# An antibody Fv against an S4 domain: reading the interface

The binder covered a patch of an RNA-binding S4 domain-containing protein from an unclassified Catenovulum. The patch comprised two helical stretches, the loop between them and a neighbouring turn between strands. All structures and binding outcomes here were predicted by computation, and none came from an assay.

Target sequence: MNIIVIKQQPIELYKLLKLEALVYGGGEAKMVIADGLVKLNGRTETQKRKKILAGDIIEFNGESFQVELAPDTELTADDLAEVERIKQLRQIEPAEPTTQTAKKPKRRPIQF

Starting Fv: VH: EVQLQESGTELVKPGASVKISCKASGYTFTSSSIHWVKQRPEQGLEWIGYIYLYSGHTKYNEKFKVKATLTADQSSSTAYMQLNSLTSEDSAVYFCKRIALRKIPEEYWGQGTTLTVSS VL: DIELTQSPSSLSASLGGKVTITCKASQDIENDLGWYQHKPGKGPRLLIHYTSALQPGIPSRFRGSGSGRDYSFSISNLEGGDIATYYCLQWWDPNTFGGGTKLEIK

Here is the predicted structure of the unmutated complex.
Amino acid sequence: MNIIVIKQQPIELYKLLKLEALVYGGGEAKMVIADGLVKLNGRTETQKRKKILAGDIIEFNGESFQVELAPDTELTADDLAEVERIKQLRQIEPAEPTTQTAKKPKRRPIQF
Amino acid sequence: EVQLQESGTELVKPGASVKISCKASGYTFTSSSIHWVKQRPEQGLEWIGYIYLYSGHTKYNEKFKVKATLTADQSSSTAYMQLNSLTSEDSAVYFCKRIALRKIPEEYWGQGTTLTVSS
Amino acid sequence: DIELTQSPSSLSASLGGKVTITCKASQDIENDLGWYQHKPGKGPRLLIHYTSALQPGIPSRFRGSGSGRDYSFSISNLEGGDIATYYCLQWWDPNTFGGGTKLEIK
Repeated sequence: MNIIVIKQQPIELYKLLKLEALVYGGGEAKMVIADGLVKLNGRTETQKRKKILAGDIIEFNGESFQVELAPDTELTADDLAEVERIKQLRQIEPAEPTTQTAKKPKRRPIQF
Repeated sequence: EVQLQESGTELVKPGASVKISCKASGYTFTSSSIHWVKQRPEQGLEWIGYIYLYSGHTKYNEKFKVKATLTADQSSSTAYMQLNSLTSEDSAVYFCKRIALRKIPEEYWGQGTTLTVSS
Repeated sequence: DIELTQSPSSLSASLGGKVTITCKASQDIENDLGWYQHKPGKGPRLLIHYTSALQPGIPSRFRGSGSGRDYSFSISNLEGGDIATYYCLQWWDPNTFGGGTKLEIK
């Protein structure tokens, strides 16, 4: 498992691929996302502006990357609120398969 | 370190096809892309397209979409570019390049393949 | 395709001087632009990535800046080894080189 260290969250998926040099540039990022070559947390993601948080797993072109927040990162109050909003939305939207068994925020093998 | 070795200089007749190779060595990741660039002294540099070695996924400059076909052999870490229906406008130096994945982007370039289309 | 208008097409400058090359995109490219040096008999060399980020080993006398549609590249303290053709490249949609700038030093 490779590690991607981010200094800001949330961050848009295409910007993450670009900044991490996983693609040549933003155009390639948009194209590979739209063409279904990228998975977010096990699911194909086609929205280039999908918000990415620490703890997310990105799969691209045969490799997996775990996203981590840099130590001593200073997030704005607005960013912290947005991160919390995204986490709450993810808890109520089923991943496939659609099993939800706990309120505790952690990734499940199938259950989340 | 990473090296890209292109096939040698080609002298071909109009109407023929040619297949240029780009072999990567010193590199074990298949997740990189290989880009192709055409160089002519009076027209400068032109981007042709890219291919991912892992998936075979390609994208092309519209100008070259009919002219060029990009393929890859993952087992030999080799990318190929076939140029069809050659004319004198295809006489050029063709470069392959890749970027190193992760961290600071670093580019690695092949030595170039000189193609001469001559009647 | 996105057009890049690179200016000027050629330059002549003195050793120790400074030159500036511009590249204007036909639309916003979100800083997705790099600068290349190309010398005869060699492959192109990336100098600057993402508008302003120097590649490893490239001296700080090479500099890039810009945003939106308007981008700039400069070389300070010109040396004889800077004789080359310079290109901008955008990779926002999908990839386009500028027309190039031939630099001569006198």

Numbering runs sequentially along each chain. Binder residues carry HC (heavy chain) or LC (light chain), and unprefixed residues belong to the target. Each candidate was built on the parent sequence, the best design up to that point, and compared with it.

At the start, HC CDR3 and the light chain surrounded the A21–G25 loop and reached K18 and G26–K30. HC CDR2 lay across E28, M31, V32 and D35, and shared the N61–G62 turn with HC CDR1.

## HC CDR3 and its neighbours

Basically, HC Y54F/R102E pushed predicted binding downward. HC Y54 had rested against N61 and G62, whereas phenylalanine, lacking the hydroxyl, held no steady contact. Glutamate at HC 102 gave up the arginine's packing on F65 and only grazed A21 and Q111. The pose also shifted, so neither mutation could be blamed alone.

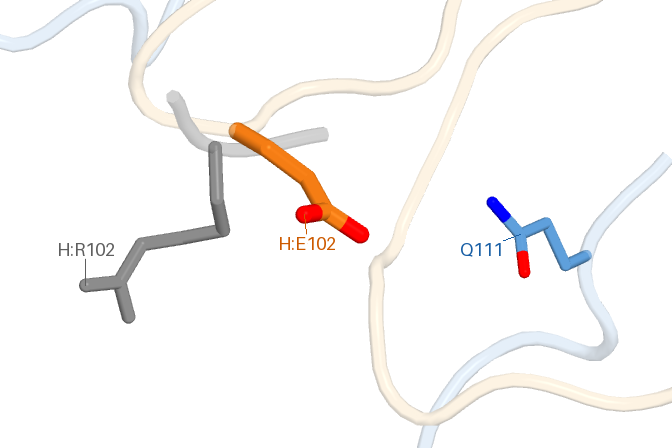
HC R102E near Q111, with the old binder laid onto the new pose, the old side chain gray, the new one orange and target residues blue. The close-ups each come from a single predicted structure, whose polar contacts are dashed; the description keeps to bonds found in a majority of the models.

Introduced into the binder, HC F29W/R102Q left the modelled affinity about the same. Neither aromatic residue at HC 29 engaged the target steadily. Glutamine at HC 102 lost F65 and merely brushed A21, suggesting that the F65 contact was dispensable or was offset by a new backbone hydrogen bond from HC T30 to N61.

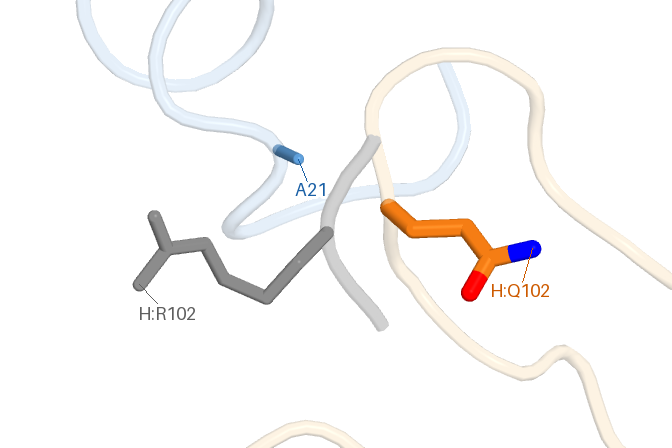
HC R102Q beside A21, with the old binder superimposed on the new pose.

HC H57Y/L101Y/P105I was likely an improvement in predicted binding. At HC 101, leucine had touched only L22, while tyrosine also covered V23 and hydrogen-bonded to E28. A tyrosine can lay its ring on nonpolar residues and still offer a hydroxyl to a nearby carboxylate. Isoleucine at HC 105 kept A21 and added Y24, and LC H49 gained a hydrogen bond to the Y24 backbone. HC Y57 retained the histidine's contacts with D35 and L37. All three mutations entered the parent sequence, their separate shares unresolved.

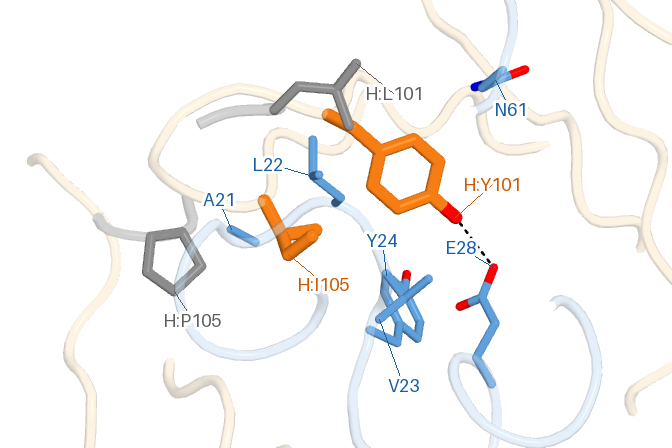
HC L101Y/P105I with A21–Y24, E28 and N61.

HC H35Y/I105M with LC D32W on the target: probable severe impairment of modelled binding. HC Y35 made new contacts with Y24 and E28, but methionine at HC 105 lost A21. LC D32 had sat against G25 and hydrogen-bonded to the backbone of G26 and G27; tryptophan abandoned these for K18. Exposed backbone at the start of a helix often suits a small acidic partner, so this was a plausible source of the loss.

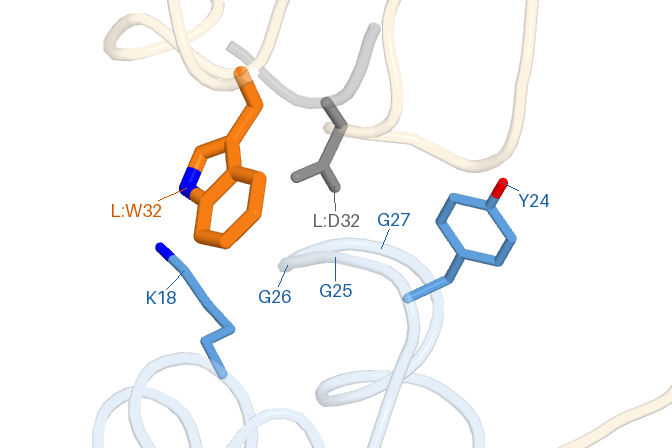
LC D32W with K18 and Y24–G27.

Following HC Y54Q/Y57L/Y101F, the complex was predicted to be less stable. Phenylalanine at HC 101 lay on A21 and L22 but could not hydrogen-bond to E28. Leucine at HC 57 likewise lost the hydrogen bond to D35, and traded L37 for M31. Glutamine at HC 54 hardly reached N61. With three tyrosines removed together, the cost could not be apportioned.

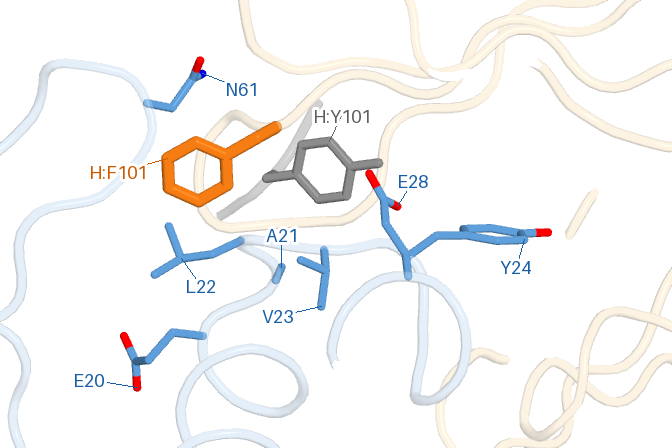
HC Y101F with E20–Y24, E28 and N61.

## The N61 turn and the glycine-rich helix end

The predicted binding outcome for HC S31G, against the parent sequence, was a gain. In that parent the CDR1 serine only skimmed N61, whereas glycine formed a backbone-to-backbone hydrogen bond with it. HC T30 also settled against G62 and E63. Removing the side chain probably let the loop approach the turn more closely or adopt a better backbone geometry. The mutation was carried forward.

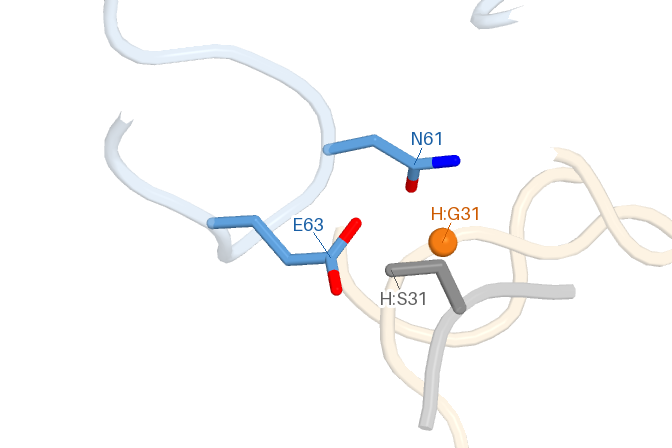
HC S31G beside N61 and E63.

Basically, HC S32A with LC D32E moved predicted binding nowhere. Alanine at HC 32 lost a backbone hydrogen bond to N61. The longer acid at LC 32 kept G25 and the bond to G26, though not the one to G27. LC Y36 and LC H49 also lost their bonds to Y24. The contacts did not explain why these losses cost so little.

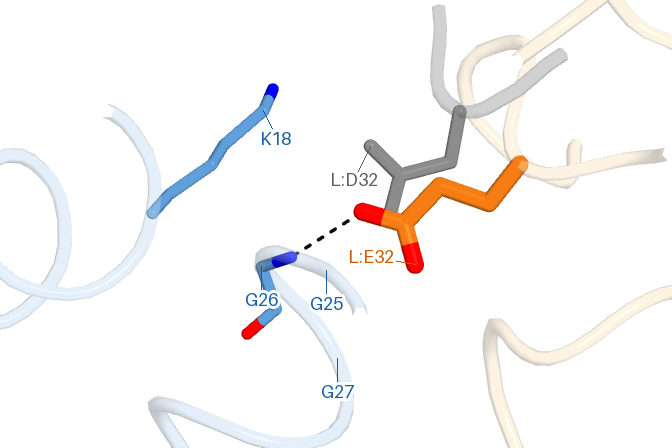
LC D32E with K18 and G25–G27.

## The A21–Y24 loop and the D35 helix

Introduced into the binder, HC Y57F/Y101L/I105P gave a computed affinity that was badly compromised. HC F57 lost V32 and the hydrogen bond to D35. Leucine at HC 101 touched only L22, where tyrosine had spanned A21 through Y24 and bonded to E28. Proline at HC 105 kept A21 but lost Y24. The interface thus shed both polar anchors and nonpolar cover.

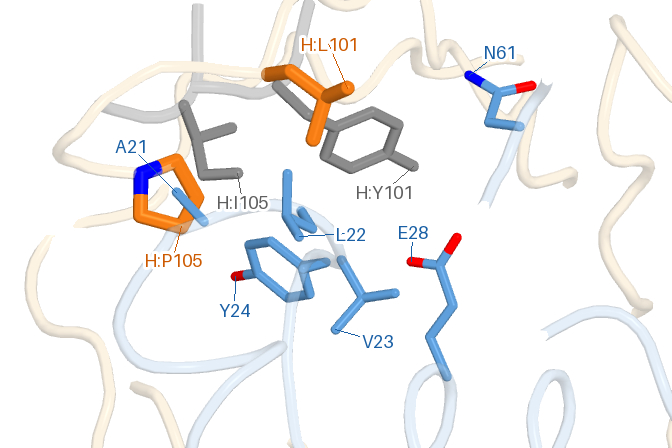
HC Y101L/I105P with A21–Y24, E28 and N61.

HC I105P alone was likely a setback for predicted binding. Isoleucine had bridged A21 and Y24, while proline this time reached only Y24, and the LC H49 bond to the Y24 backbone disappeared. The compact ring seemed unable to cover both residues. The loss was smaller than in the preceding candidate, implying that the tyrosine replacements there had added to it.

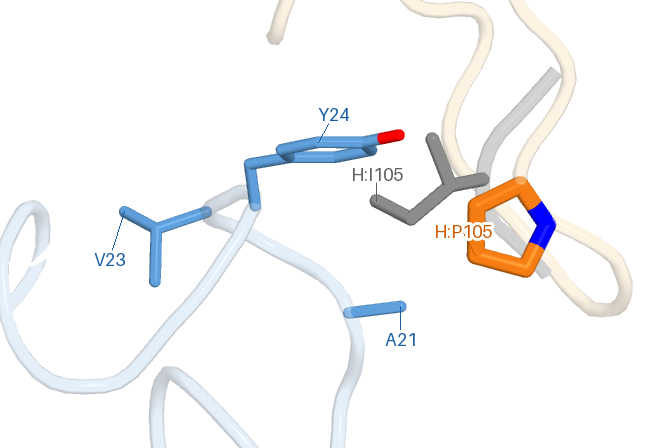
HC I105P with A21, V23 and Y24.

HC Y57H/I105P on the target: probably a large impairment in computed binding. Proline again touched just one of the pair, now A21. Histidine at HC 57 kept L37 and the hydrogen bond to D35 but missed V32, while HC T30 slipped off G62 and E63. Since this was worse than HC I105P alone, tyrosine appeared to offer more than a hydrogen bond, perhaps through its larger ring.

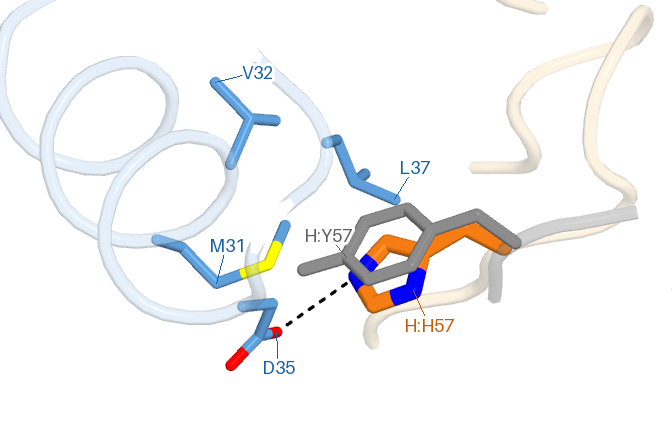
HC Y57H with M31, V32, D35 and L37.

Following HC G31S/Y54L/Y57F, the modelled complex was much less stable. Serine at HC 31 lost the backbone bond to N61, and both HC L54 and HC T30 fell short of G62. HC F57 packed broadly over M31, V32, D35 and L37 but could not hydrogen-bond to D35. That packing did not make up for the combined losses.

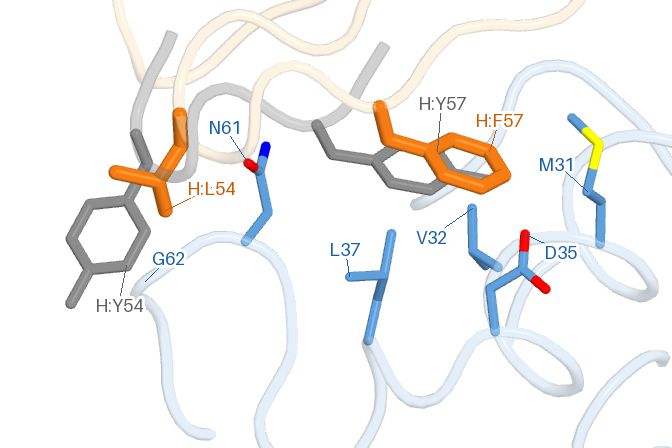
HC Y57F/Y54L with M31, V32, D35, L37, N61 and G62.

For HC I99V with LC N95F, the predicted binding outcome relative to the parent sequence was a gain. The smaller valine in HC CDR3 stayed against Y24. In LC CDR3, phenylalanine packed on the same tyrosine, where asparagine had made no lasting contact. HC K97 gained a hydrogen bond to Y24 as LC Y36 lost one. The pair may have formed a better-fitting nonpolar pocket, although neither mutation was tried alone. Both joined the parent sequence.

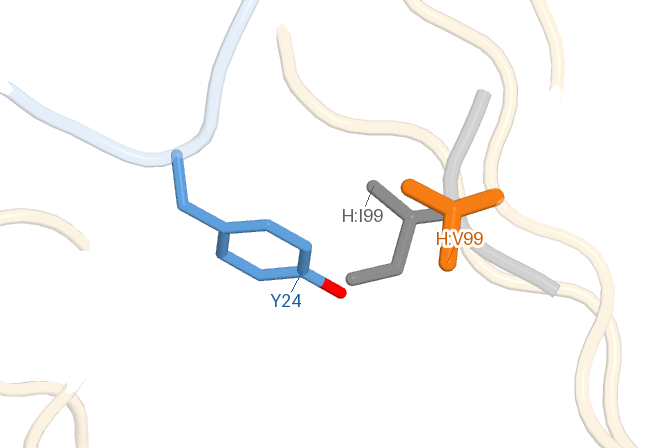
HC I99V beside Y24.

Basically, HC G31S/Y101L pushed expected binding down. Serine at HC 31 touched N61 and hydrogen-bonded to E63, but gave up the backbone bond to N61. Leucine at HC 101 retained L22 and V23 while losing A21, Y24 and the bond to E28. The new serine contacts apparently could not compensate.

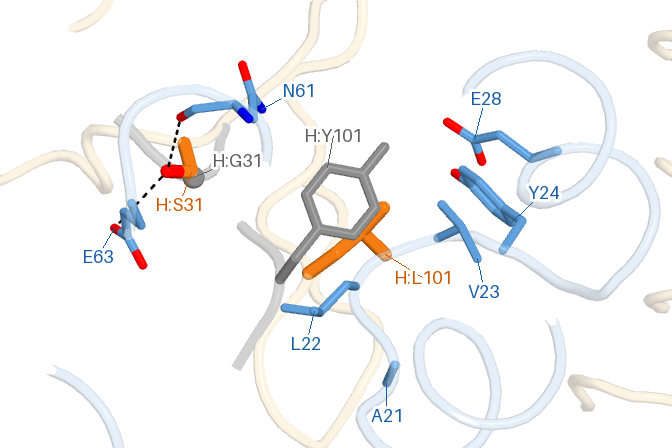
HC Y101L/G31S with A21–Y24, E28, N61 and E63.

## HC CDR2 and the acidic residues E20 and E28

Introduced into the binder, HC Y54A/K103G lowered the predicted affinity. Alanine at HC 54 still touched N61 but no longer reached G62. Glycine at HC 103 preserved the backbone hydrogen bond to E20 while losing the lysine's packing and salt bridge there. This candidate alone could not show which loss mattered.

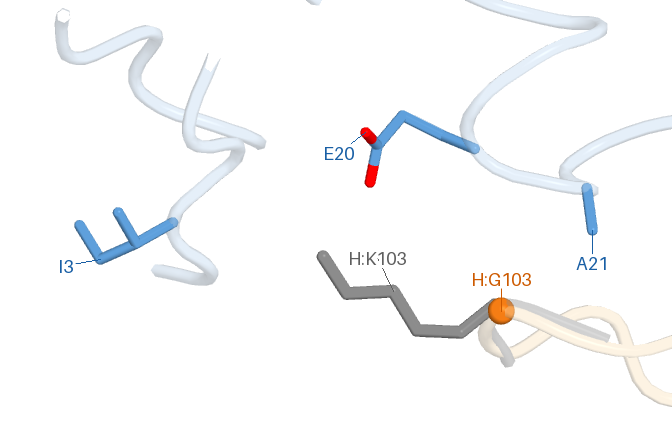
HC K103G with I3, E20 and A21.

HC Y52V/K103R was likely a major setback in modelled binding. HC Y52 had hydrogen-bonded to E28 and nestled among V32, L37, F60 and N61; valine barely reached N61. Arginine at HC 103 kept the positive charge but only brushed E20 and A21. The HC G31 bond to N61 also went. Emptying so well-connected a tyrosine site seemed the likelier cause.

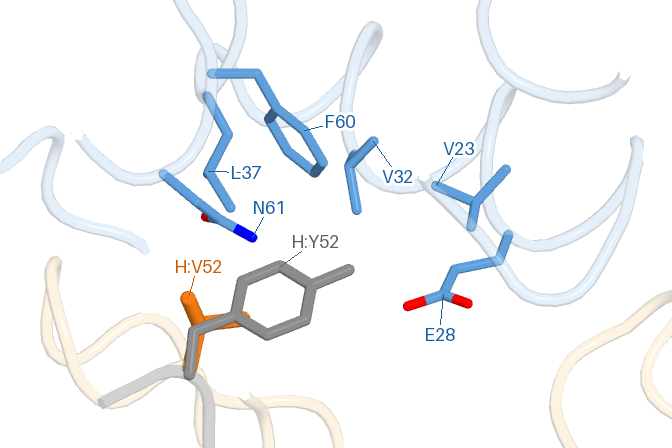
HC Y52V with V23, E28, V32, L37, F60 and N61.

HC S32K/V99D on the target: probable impairment of predicted binding. Lysine at HC 32, replacing a serine with little contact, formed a salt bridge with E28 and packed on F60 and N61, but the HC G31 bond to N61 was lost. Aspartate at HC 99 still touched Y24 while placing a negative charge near E28. Repulsion and the disturbed CDR1 contact may have outweighed the new salt bridge.

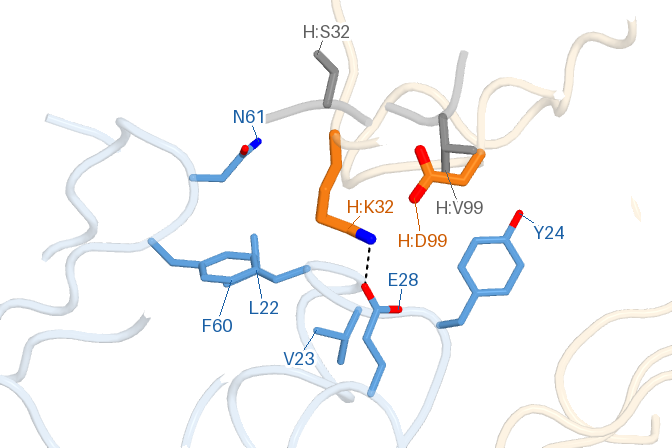
HC S32K/V99D with L22–Y24, E28, F60 and N61.

Following HC K103G alone, the complex was computed to be about equally stable. Glycine lost the salt bridge and, this time, the backbone bond to E20, while HC R102 picked up a salt bridge with E63. The lysine therefore looked dispensable, which pointed to HC Y54A as the main cost in the earlier HC Y54A/K103G candidate.

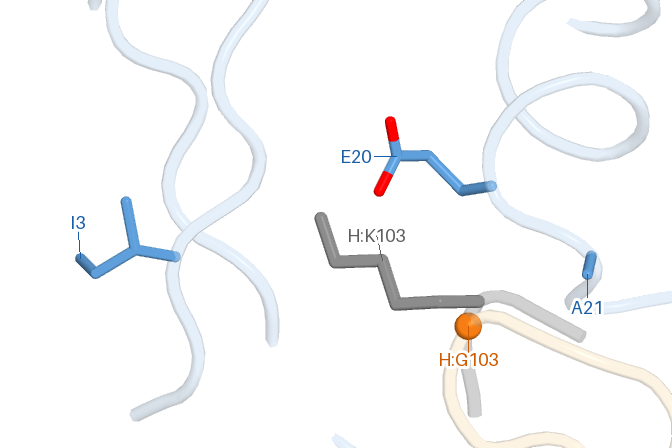
HC K103G as a single mutation, with I3, E20 and A21.

## The design and its target surface

The best design carried HC S31G/H57Y/I99V/L101Y/P105I and LC N95F. It was predicted to bind far better than the starting Fv, with a confidently modelled interface.

Final Fv: VH: EVQLQESGTELVKPGASVKISCKASGYTFTGSSIHWVKQRPEQGLEWIGYIYLYSGYTKYNEKFKVKATLTADQSSSTAYMQLNSLTSEDSAVYFCKRVAYRKIIEEYWGQGTTLTVSS VL: DIELTQSPSSLSASLGGKVTITCKASQDIENDLGWYQHKPGKGPRLLIHYTSALQPGIPSRFRGSGSGRDYSFSISNLEGGDIATYYCLQWWDPFTFGGGTKLEIK

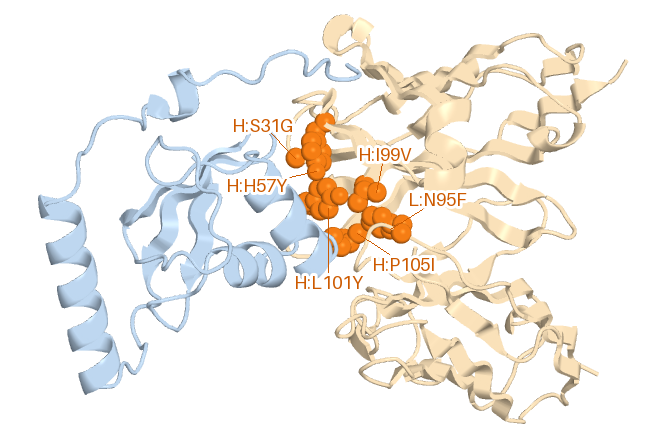
The whole final complex, with the target pale blue, the binder pale orange and side chains that differ from the start shown as orange spheres.

The predictions favored enclosing Y24 and its loop with nonpolar side chains: isoleucine at HC 105 to span A21 and Y24, and valine at HC 99 together with phenylalanine at LC 95. They favored tyrosines where nonpolar surface adjoined an acid, with HC Y52 and HC Y101 bonding to E28 and HC Y57 to D35. At the N61–G62 turn, they preferred glycine at HC 31 for backbone pairing and tyrosine at HC 54 for cover. Either aspartate or glutamate at LC 32 appeared to suit the backbone around G26, and the HC K103 salt bridge to E20 seemed optional.

The predictions argued against proline at HC 105 and against replacing those tyrosines with smaller or hydroxyl-free residues. Bulk at LC 32 and an acid at HC 99 also looked unfavorable, though each was seen only alongside other mutations.